# Reading a minibinder's interface with MTR3

The starting design is a 79-residue minibinder that lays its second and third helices across strands and loops of exosome complex component MTR3.

Target sequence: MPGDHRRIRGPEESQPPQLYAADEEEAPGTRDPTRLRPVYARAGLLSQAKGSAYLEAGGTKVLCAVSGPRQAEGGERGGGPAGAGGEAPAALRGRLLCDFRRAPFAGRRRRAPPGGCEERELALALQEALEPAVRLGRYPRAQLEVSALLLEDGGSALAAALTAAALALADAGVEMYDLVVGCGLSLAPGPAPTWLLDPTRLEEERAAAGLTVALMPVLNQVAGLLGSGEGGLTESWAEAVRLGLEGCQRLYPVLQQSLVRAARRRGAAAQP

Starting binder: GKELSALSKEKREAMEEALRRGKEYDDDIDTNPSSPVDALAQILRAADKAAEAGDSELREAAIVNAMVIAVEFFDNRSN

Structure prediction before any mutation:
């Protein structure tokens, strides 16, 4: 063996120090449907940003940064056409604006059609799932901006972006009712279709249906659901939701710990 | 589009240092990227190689630099 290890990656050598729970071996059609892939989460690594987070979930890598609060213009709200939004009085609550982008080198296995439609849909999904968790009443006449950049798409990209964005908001010191945790699910096709938690990109490509759940874990309240495809029975979708919410609860301690570490770093840096 | 020269000297030097350290693990890493997209791609390769090698200090430094590049060049759309 020439000592060349560029193609070989031990999944554990790169693991975050807090989480070891993921199954390391899987085969198509035989993997544990409730498995969560390894997670590496860091909040507050970028001191120049108001808040920031980095998340690896299996092969998916996401960066999030938070800007603001900044003064919102009366005409910027999505209050509808010009009559509704152009001259509106100062808002009683703030706005949360989300952006989602894929890095040009991310996810090259299958060429998706170029365009902003998917990115806009994902940005809206982020915004809608995060809004319930943010105390926007504390930010009258202001807007908060969240930017999510998908660096690598190894599956469950929206779930990873949701989680990273919530971490970045918390790191920014934004007042929140709770965090938001996302988990993805894919319905594996076959004679006994099975919902797979935290799907890989391959599992998503082969799936008959998909679901992303977003949970406020302390409140135990659903912050968002985004489904696609032909899931069939109402009972099948209900089971998927239950599975996804349980996955979110299992992730929460790791995310909480990343914020505690970020706060400790900030406290240590602020001491004279 | 913005160019890498928009980075402050300190940010540029930090990025270049992370790339040089990453190159010790992967000779194919370009320590002098020409664009923000190239820089981000190279720094992420450095983070991956650091992770594979168990070099947690370099991994974190590379991630910090990736976040700096992302904020500077990919986040600003409200002008």
């Amino acid at each position: 063996m020439p000592g060349d290890h560029r193609r070989i990656r031990g999944p554990e050598e790169s693991q975050p120090p807090q989480l070891y729970a993921a199954d390391e071996e899987e085969a198509p059609g035989t993997r544990d449907p409730t498995r969560l892939r390894p997670v590496y989460a860091r909040a507050g690594l970028l001191s120049q940003a108001k808040g920031s987070a980095y998340l690896e979930a299996g092969g998916t890598k996401v960066l999030c940064a938070v800007s603001g609060p900044r003064q919102a213009e009366g005409g910027e709200r999505g209050g509808g056409p010009a009559g509704a939004g152009g001259e509106a009085p100062a808002a009683l609550r703030g706005r949360l604006l989300c952006d989602f982008r894929r890095a040009p080198f991310a996810g090259r296995r299958r060429r998706a059609p170029p365009g902003g439609c998917e990115e806009r849909e994902l940005a809206l999904a982020l915004q809608e799932a995060l809004e319930p968790a943010v105390r926007l009443g504390r930010y009258p006449r202001a807007q908060l901006e969240v930017s999510a950049l998908l660096l690598e798409d190894g599956g469950s990209a929206l779930a990873a972006a949701l989680t990273a964005a919530a971490l970045a908001l918390a790191d920014a010191g934004v007042e929140m009712y709770d965090l938001v945790v996302g988990c993805g699910l894919s319905l594996a096709p076959g004679p006994a279709p099975t919902w797979l938690l935290d799907p890989t990109r391959l599992e998503e490509e082969r799936a008959a249906a998909g679901l992303t759940v977003a949970l406020m874990p302390v409140l135990n309240q659903v912050a968002g659901l985004l489904g696609s495809g032909e899931g069939g029975l109402t009972e099948s979708w209900a089971e998927a939701v239950r599975l996804g919410l349980e996955g979110c609860q299992r992730l929460y301690p790791v995310l909480q710990q990343s914020l505690v570490r970020a706060a400790r770093r900030r406290g240590a840096a602020a001491q004279p | 589009g913005k160019e890498l020269s928009a980075l402050s000297k300190e940010k540029r030097e930090a990025m270049e240092e992370a790339l040089r350290r990453g190159k010790e693990y992967d000779d194919d890493i370009d320590t002098n990227p020409s664009s923000p997209v190239d820089a981000l791609a190279q720094i992420l390769r450095a983070a991956d190689k650091a992770a594979e090698a168990g070099d947690s200090e370099l991994r974190e430094a590379a991630i910090v630099n990736a976040m700096v590049i992302a904020v500077e060049f990919f986040d600003n759309r409200s002008n």

On binder helix 2, V37, L40, A41 and L44 gather around target F105. On helix 3, I63, M67 and V71 cover a largely hydrophobic surface that includes target L45, L46 and Y54. Binder D48 and R59 form salt bridges with target K61 and E56, respectively.

Structures and binding effects alike come from a computer model's assessment of the interface, not from measurement. Each variant carries substitutions in the binder and is compared with the baseline, the best design so far.

## The faces of the two helices

How does R59T/E60I fare on helix 3?

Result: It scores below the baseline. Binder R59 originally rests against target Y40 and pairs with target E56, while binder E60 lies against target L45. Threonine cannot supply that salt bridge, which may contribute, but the variant has no reliable pose to examine.

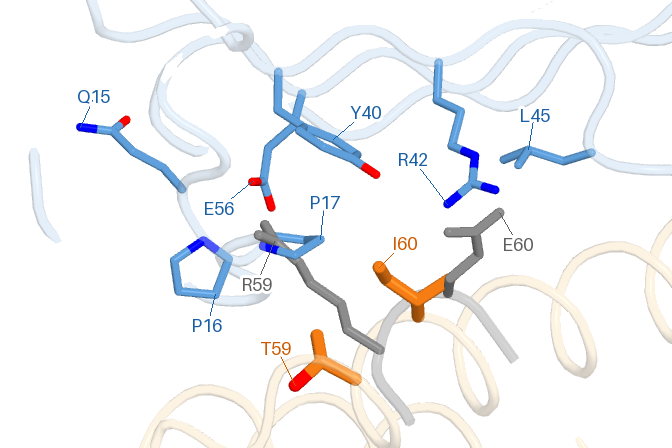
R59T/E60I near target Y40, L45 and E56, with old side chains gray, new ones orange and target residues blue. The close-ups each come from a single predicted structure, whose polar contacts are dashed; the text goes by what most predictions agree on, which may be fewer bonds.

What does V37L/L40W/A66I do?

Result: The variant falls below the baseline. Before substitution, binder V37 meets target P104 and F105, binder L40 meets target F105 and L151, and binder A66 grazes target L63. All three side chains grow, so crowding is plausible, although the model cannot place this binder with confidence.

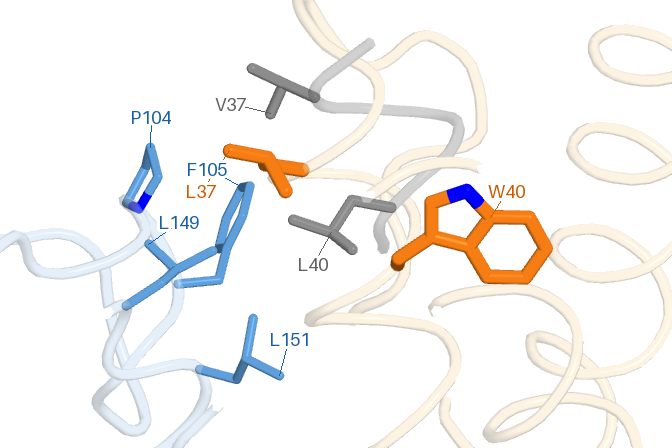
V37L and L40W beside target P104, F105 and L151.

Where does A51V/E60K/A70Q rank?

Result: It ranks below the baseline. Binder A51 has no stable contact to lose, E60K reverses a charge beside target L45, and A70Q puts a larger, polar group near target L63 and L149. The new pose is uncertain, leaving the cause open.

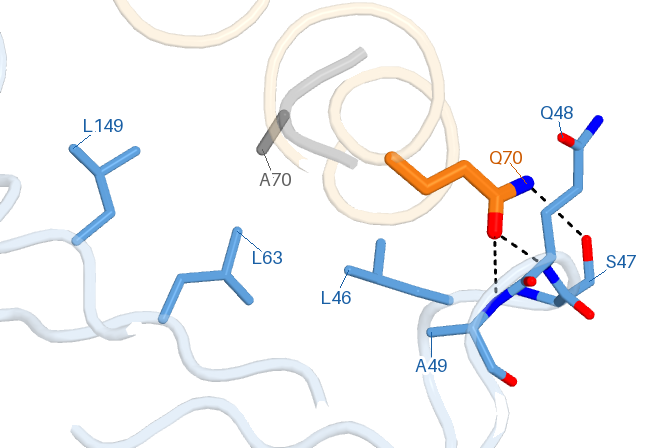
A70Q with target L46, L63 and L149.

What happens with V37I/A51V/V64L?

Result: This combination scores below the baseline, so the starting design stays. The original valines sit against target P104 and F105 (binder V37) and target L45 (binder V64). Their replacements remain hydrophobic and may fit less well, but no dependable pose confirms this.

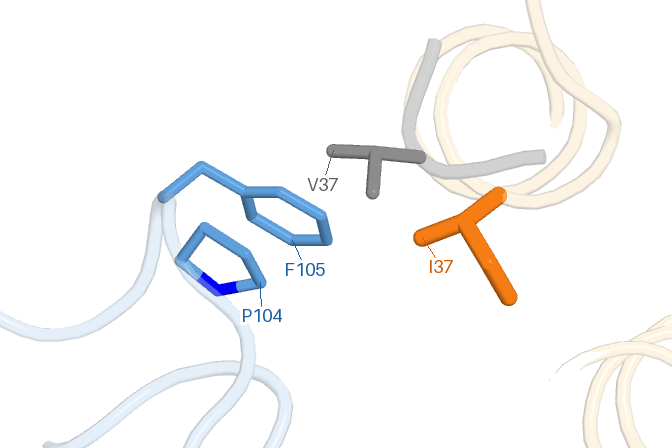
V37I near target P104 and F105, with the variant laid onto the earlier design's pose.

## Helix 3 and the C-terminal loop

How does S56E/F74P/R77F compare?

Result: It scores far above the baseline and replaces it. Where binder S56 has no lasting contact, glutamate packs against and hydrogen-bonds to target Y40 and forms a salt bridge with target R42. Binder F74 only brushes target R101, whereas P74 makes a backbone hydrogen bond to it. Binder R77 skims target D99 and S147, while F77 settles against target P104 and L149, nonpolar partners suited to an aromatic ring.

The pose also shifts: binder M67 gains target Y54, binder N79 hydrogen-bonds to target E119, and binder E60 leaves target L45. No single substitution can take the credit.

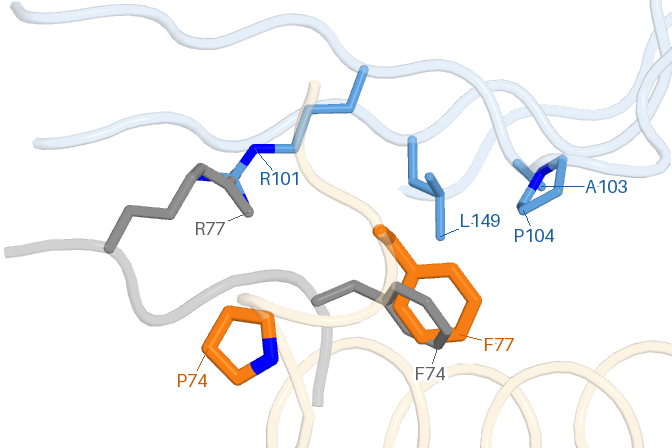
R77F and F74P near target R101, P104 and L149, with the old binder laid onto the new pose.

What follows from E56Q/A66M?

Result: The pair comes out above the baseline and is carried forward. Binder Q56 gives up the glutamate's salt bridge and hydrogen bond, keeping only a glancing contact with target Y40. Binder M66 reaches target L151, where alanine merely grazes target L63. Added hydrophobic packing may outweigh the polar losses, though neither change is tested alone.

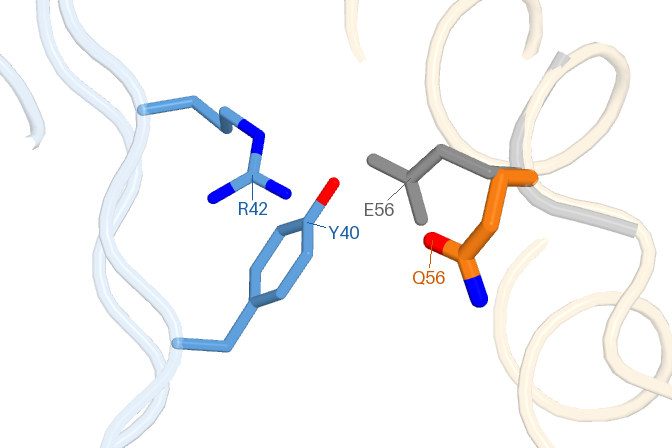
Binder E56Q beside target Y40 and R42.

Does N79K matter at the chain's end?

Result: It scores about level with the baseline and is not kept. Binder N79 now only brushes target G115, G116 and E119, and lysine has a similarly faint contact with target R101. Neither side chain appears to contribute much.

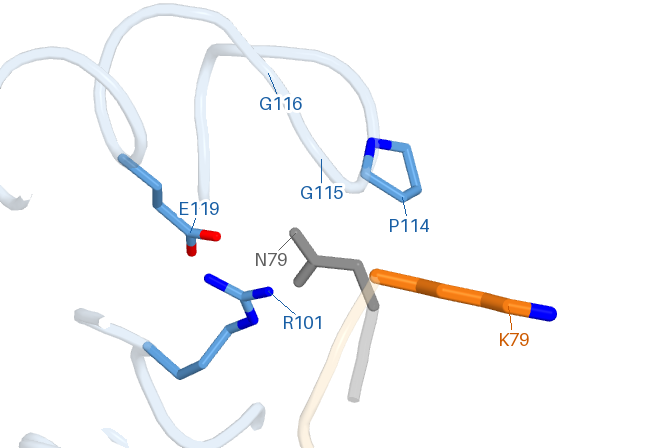
N79K among target R101, G115, G116 and E119.

## Around target Y40, Y54 and E56

What is the effect of D48A/Q56S/R59L?

Result: The variant drops far below the baseline. None of the new side chains holds a steady contact. The salt bridges from binder D48 to target K61 and from binder R59 to target E56 disappear, along with the contacts these substitutions remove from target Y40. Losing D48 also removes an acid near target E56 and E152, but any relief from repulsion seems too small to compensate.

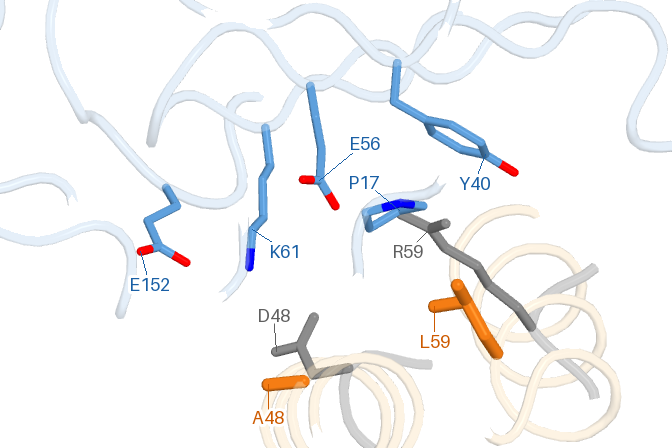
R59L and D48A with target Y40, E56, K61 and E152.

How does I63N fare by itself?

Result: It scores far below the baseline. Binder I63 spans target Y40, L45 and Y54, while asparagine retains only target Y54. This isolated change suggests that the site needs a substantial nonpolar side chain to cover its aromatic rings and leucine.

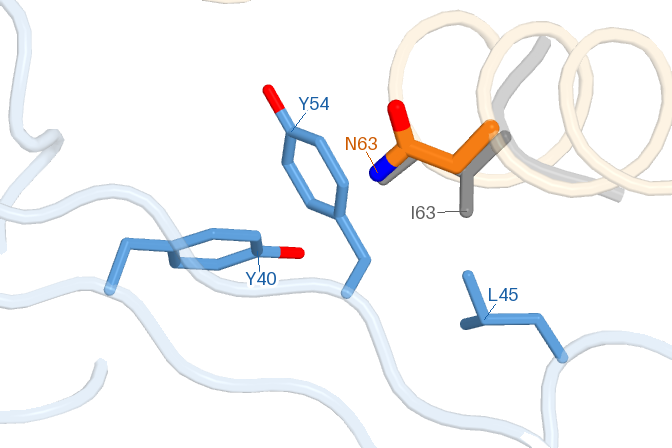
I63N against target Y40, L45 and Y54.

What does A51R do on helix 2?

Result: Arginine lifts the design above the baseline and is retained. Binder A51 makes no consistent contact, and R51 only just reaches target E56. A positive charge near this acid may help, but so light a contact does not fully explain the gain.

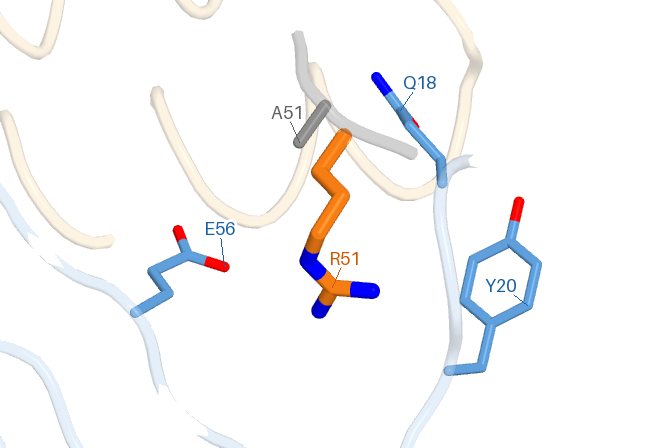
A51R near target Q18, Y20 and E56.

Where does Q56E/P74F/N79Q land?

Result: It lands roughly even with the baseline, which stays. Binder E56 recovers its packing and hydrogen bond with target Y40 and its salt bridge with target R42. Binder P74 has no stable contact in this baseline, whereas F74 lies against target D99, R101, S147 and A148, with a backbone hydrogen bond to that arginine. Binder position 79 loses a faint touch on target G115. The pose shifts, bringing binder V64 against target L45. Here, extra contacts bring no clear gain in predicted binding.

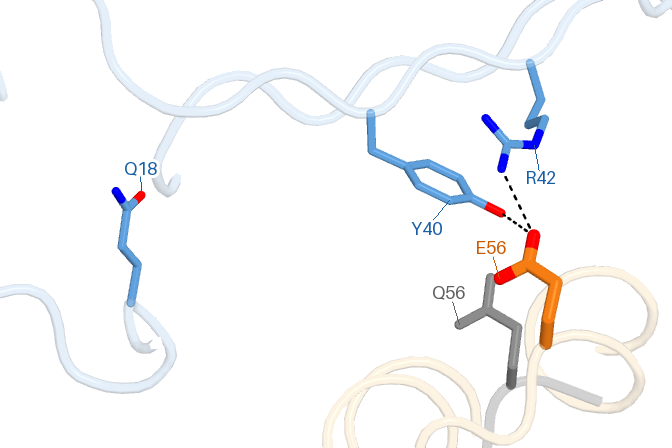
Binder Q56E with target Q18, Y40 and R42.

## The hydrophobic patches and their rim

How does L40W/I63T compare?

Result: This variant sits far below the baseline. Binder L40 normally fits against target F105 and L151, and binder I63 against target Y40, L45 and Y54. Tryptophan may be too bulky and threonine too small and polar, consistent with the earlier variants at these positions. There is no trustworthy pose, and the two effects cannot be separated.

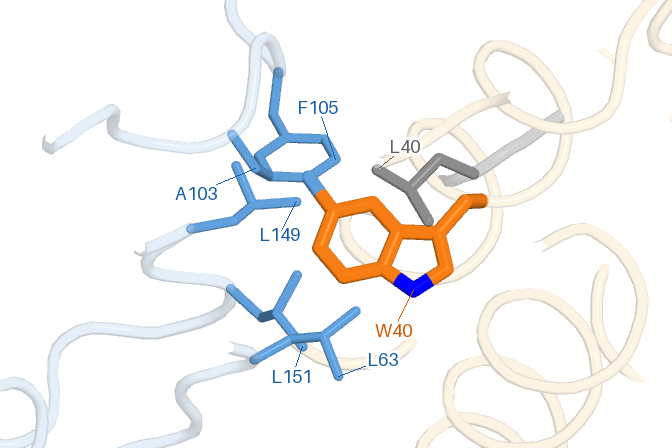
L40W beside target F105, L149 and L151.

What comes of Q56F/M66I?

Result: It scores below the baseline. Binder F56 loses glutamine's light touch on target Y40. Binder M66 by now meets both target Y54 and L151, but the shorter, branched isoleucine reaches only the latter. Nearby, binder E60 trades a salt bridge with target R42 for packing against target L45, which binder V64 also gains, and binder M67 exchanges target L45 for A53. Reduced reach and this rearrangement could both contribute.

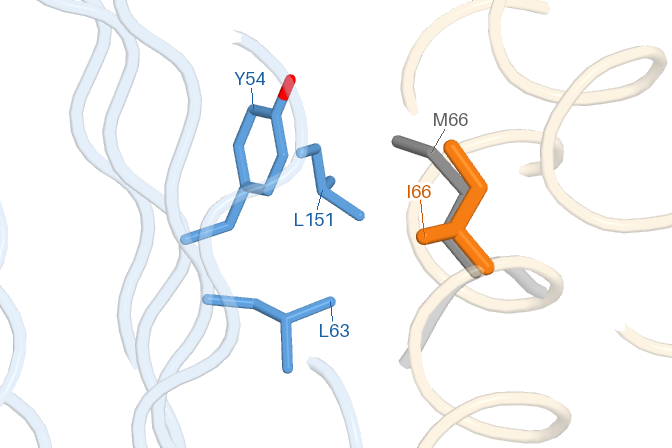
M66I with target Y54, L63 and L151.

Does A6S/I29V/A41E change the outcome?

Result: The variant roughly ties with the baseline and is set aside. Binder loop positions 6 and 29 have no steady target contact before or after. Binder E41 still lies against target F105, as alanine does, perhaps using the nonpolar stem of its side chain.

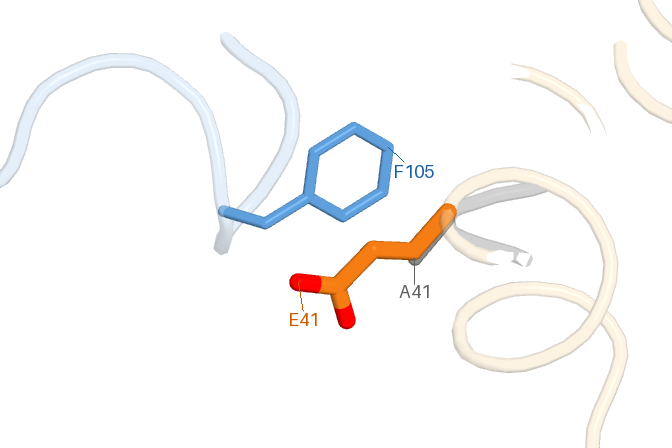
A41E beside target F105.

What about A46S/Q56E/N79Q?

Result: It scores on a par with the baseline, which is unchanged. Binder position 46 engages the target in neither form. Binder E56 turns a glancing contact with target Y40 into a hydrogen bond. Binder Q79 packs against and hydrogen-bonds to target E119, where asparagine only skims target G115. Such bonds may add little because they compete with water.

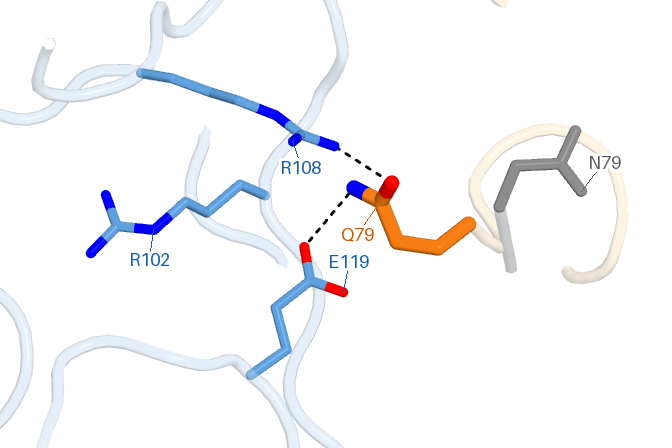
N79Q near target R102, R108 and E119.

How does V37L/R51W perform?

Result: It falls far below the baseline. Binder L37 keeps valine's partners, target P104 and F105. Binder W51 brushes target Q15 and P17 instead of target E56, and binder D48 is no longer close to that acid. Losing the positive charge or changing the fit at binder position 37 could matter, but these modest contact changes do not explain so large a drop.

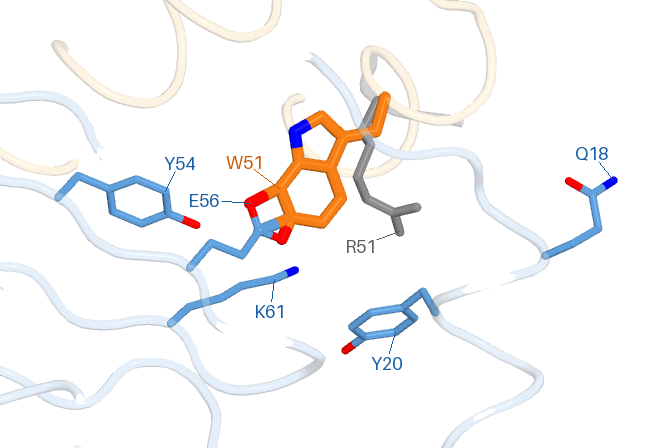
R51W among target Q18, Y20, Y54, E56 and K61.

## What MTR3 wants from a binder

The best design carries A51R/S56Q/A66M/F74P/R77F relative to the start. It scores far above the starting design, and its interface is predicted with confidence.

Final binder: GKELSALSKEKREAMEEALRRGKEYDDDIDTNPSSPVDALAQILRAADKAREAGDQELREAAIVNMMVIAVEFPDNFSN

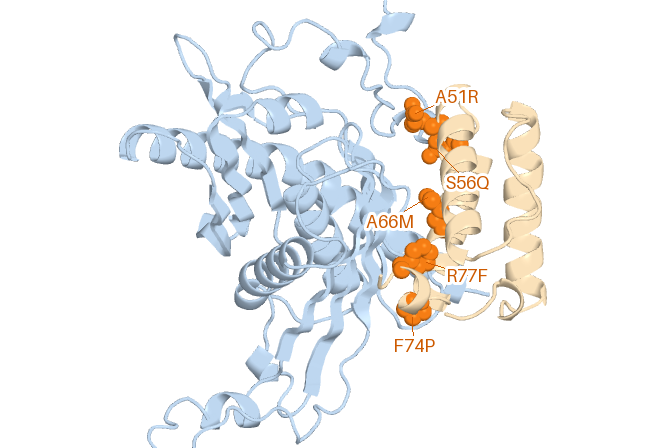
The whole final complex, with MTR3 pale blue, the binder pale orange and side chains that differ from the start as orange spheres.

The predictions favor a closely fitted hydrophobic face. Binder V37, L40, A41 and L44 surround target F105, while binder I63, M66, M67 and V71 cover the surface around target L45, L46, Y54 and L151. Of these, isoleucine at 63 has the most direct support. The flexible M66, and the aromatic F77 against target L149, belong to improved combinations but are never isolated.

Around this face, the favored design pairs binder D48 with target K61, binder R59 with target E56, and binder E60 with target R42. Arginine at binder position 51 improves predicted binding on its own, whereas extra polar contacts from binder positions 56 and 79 show no consistent benefit.

The predictions argue against small polar residues at binder position 63 and against removing the D48 and R59 salt bridges together. They also discourage enlarging binder V37 or L40, though that evidence comes only from combined substitutions.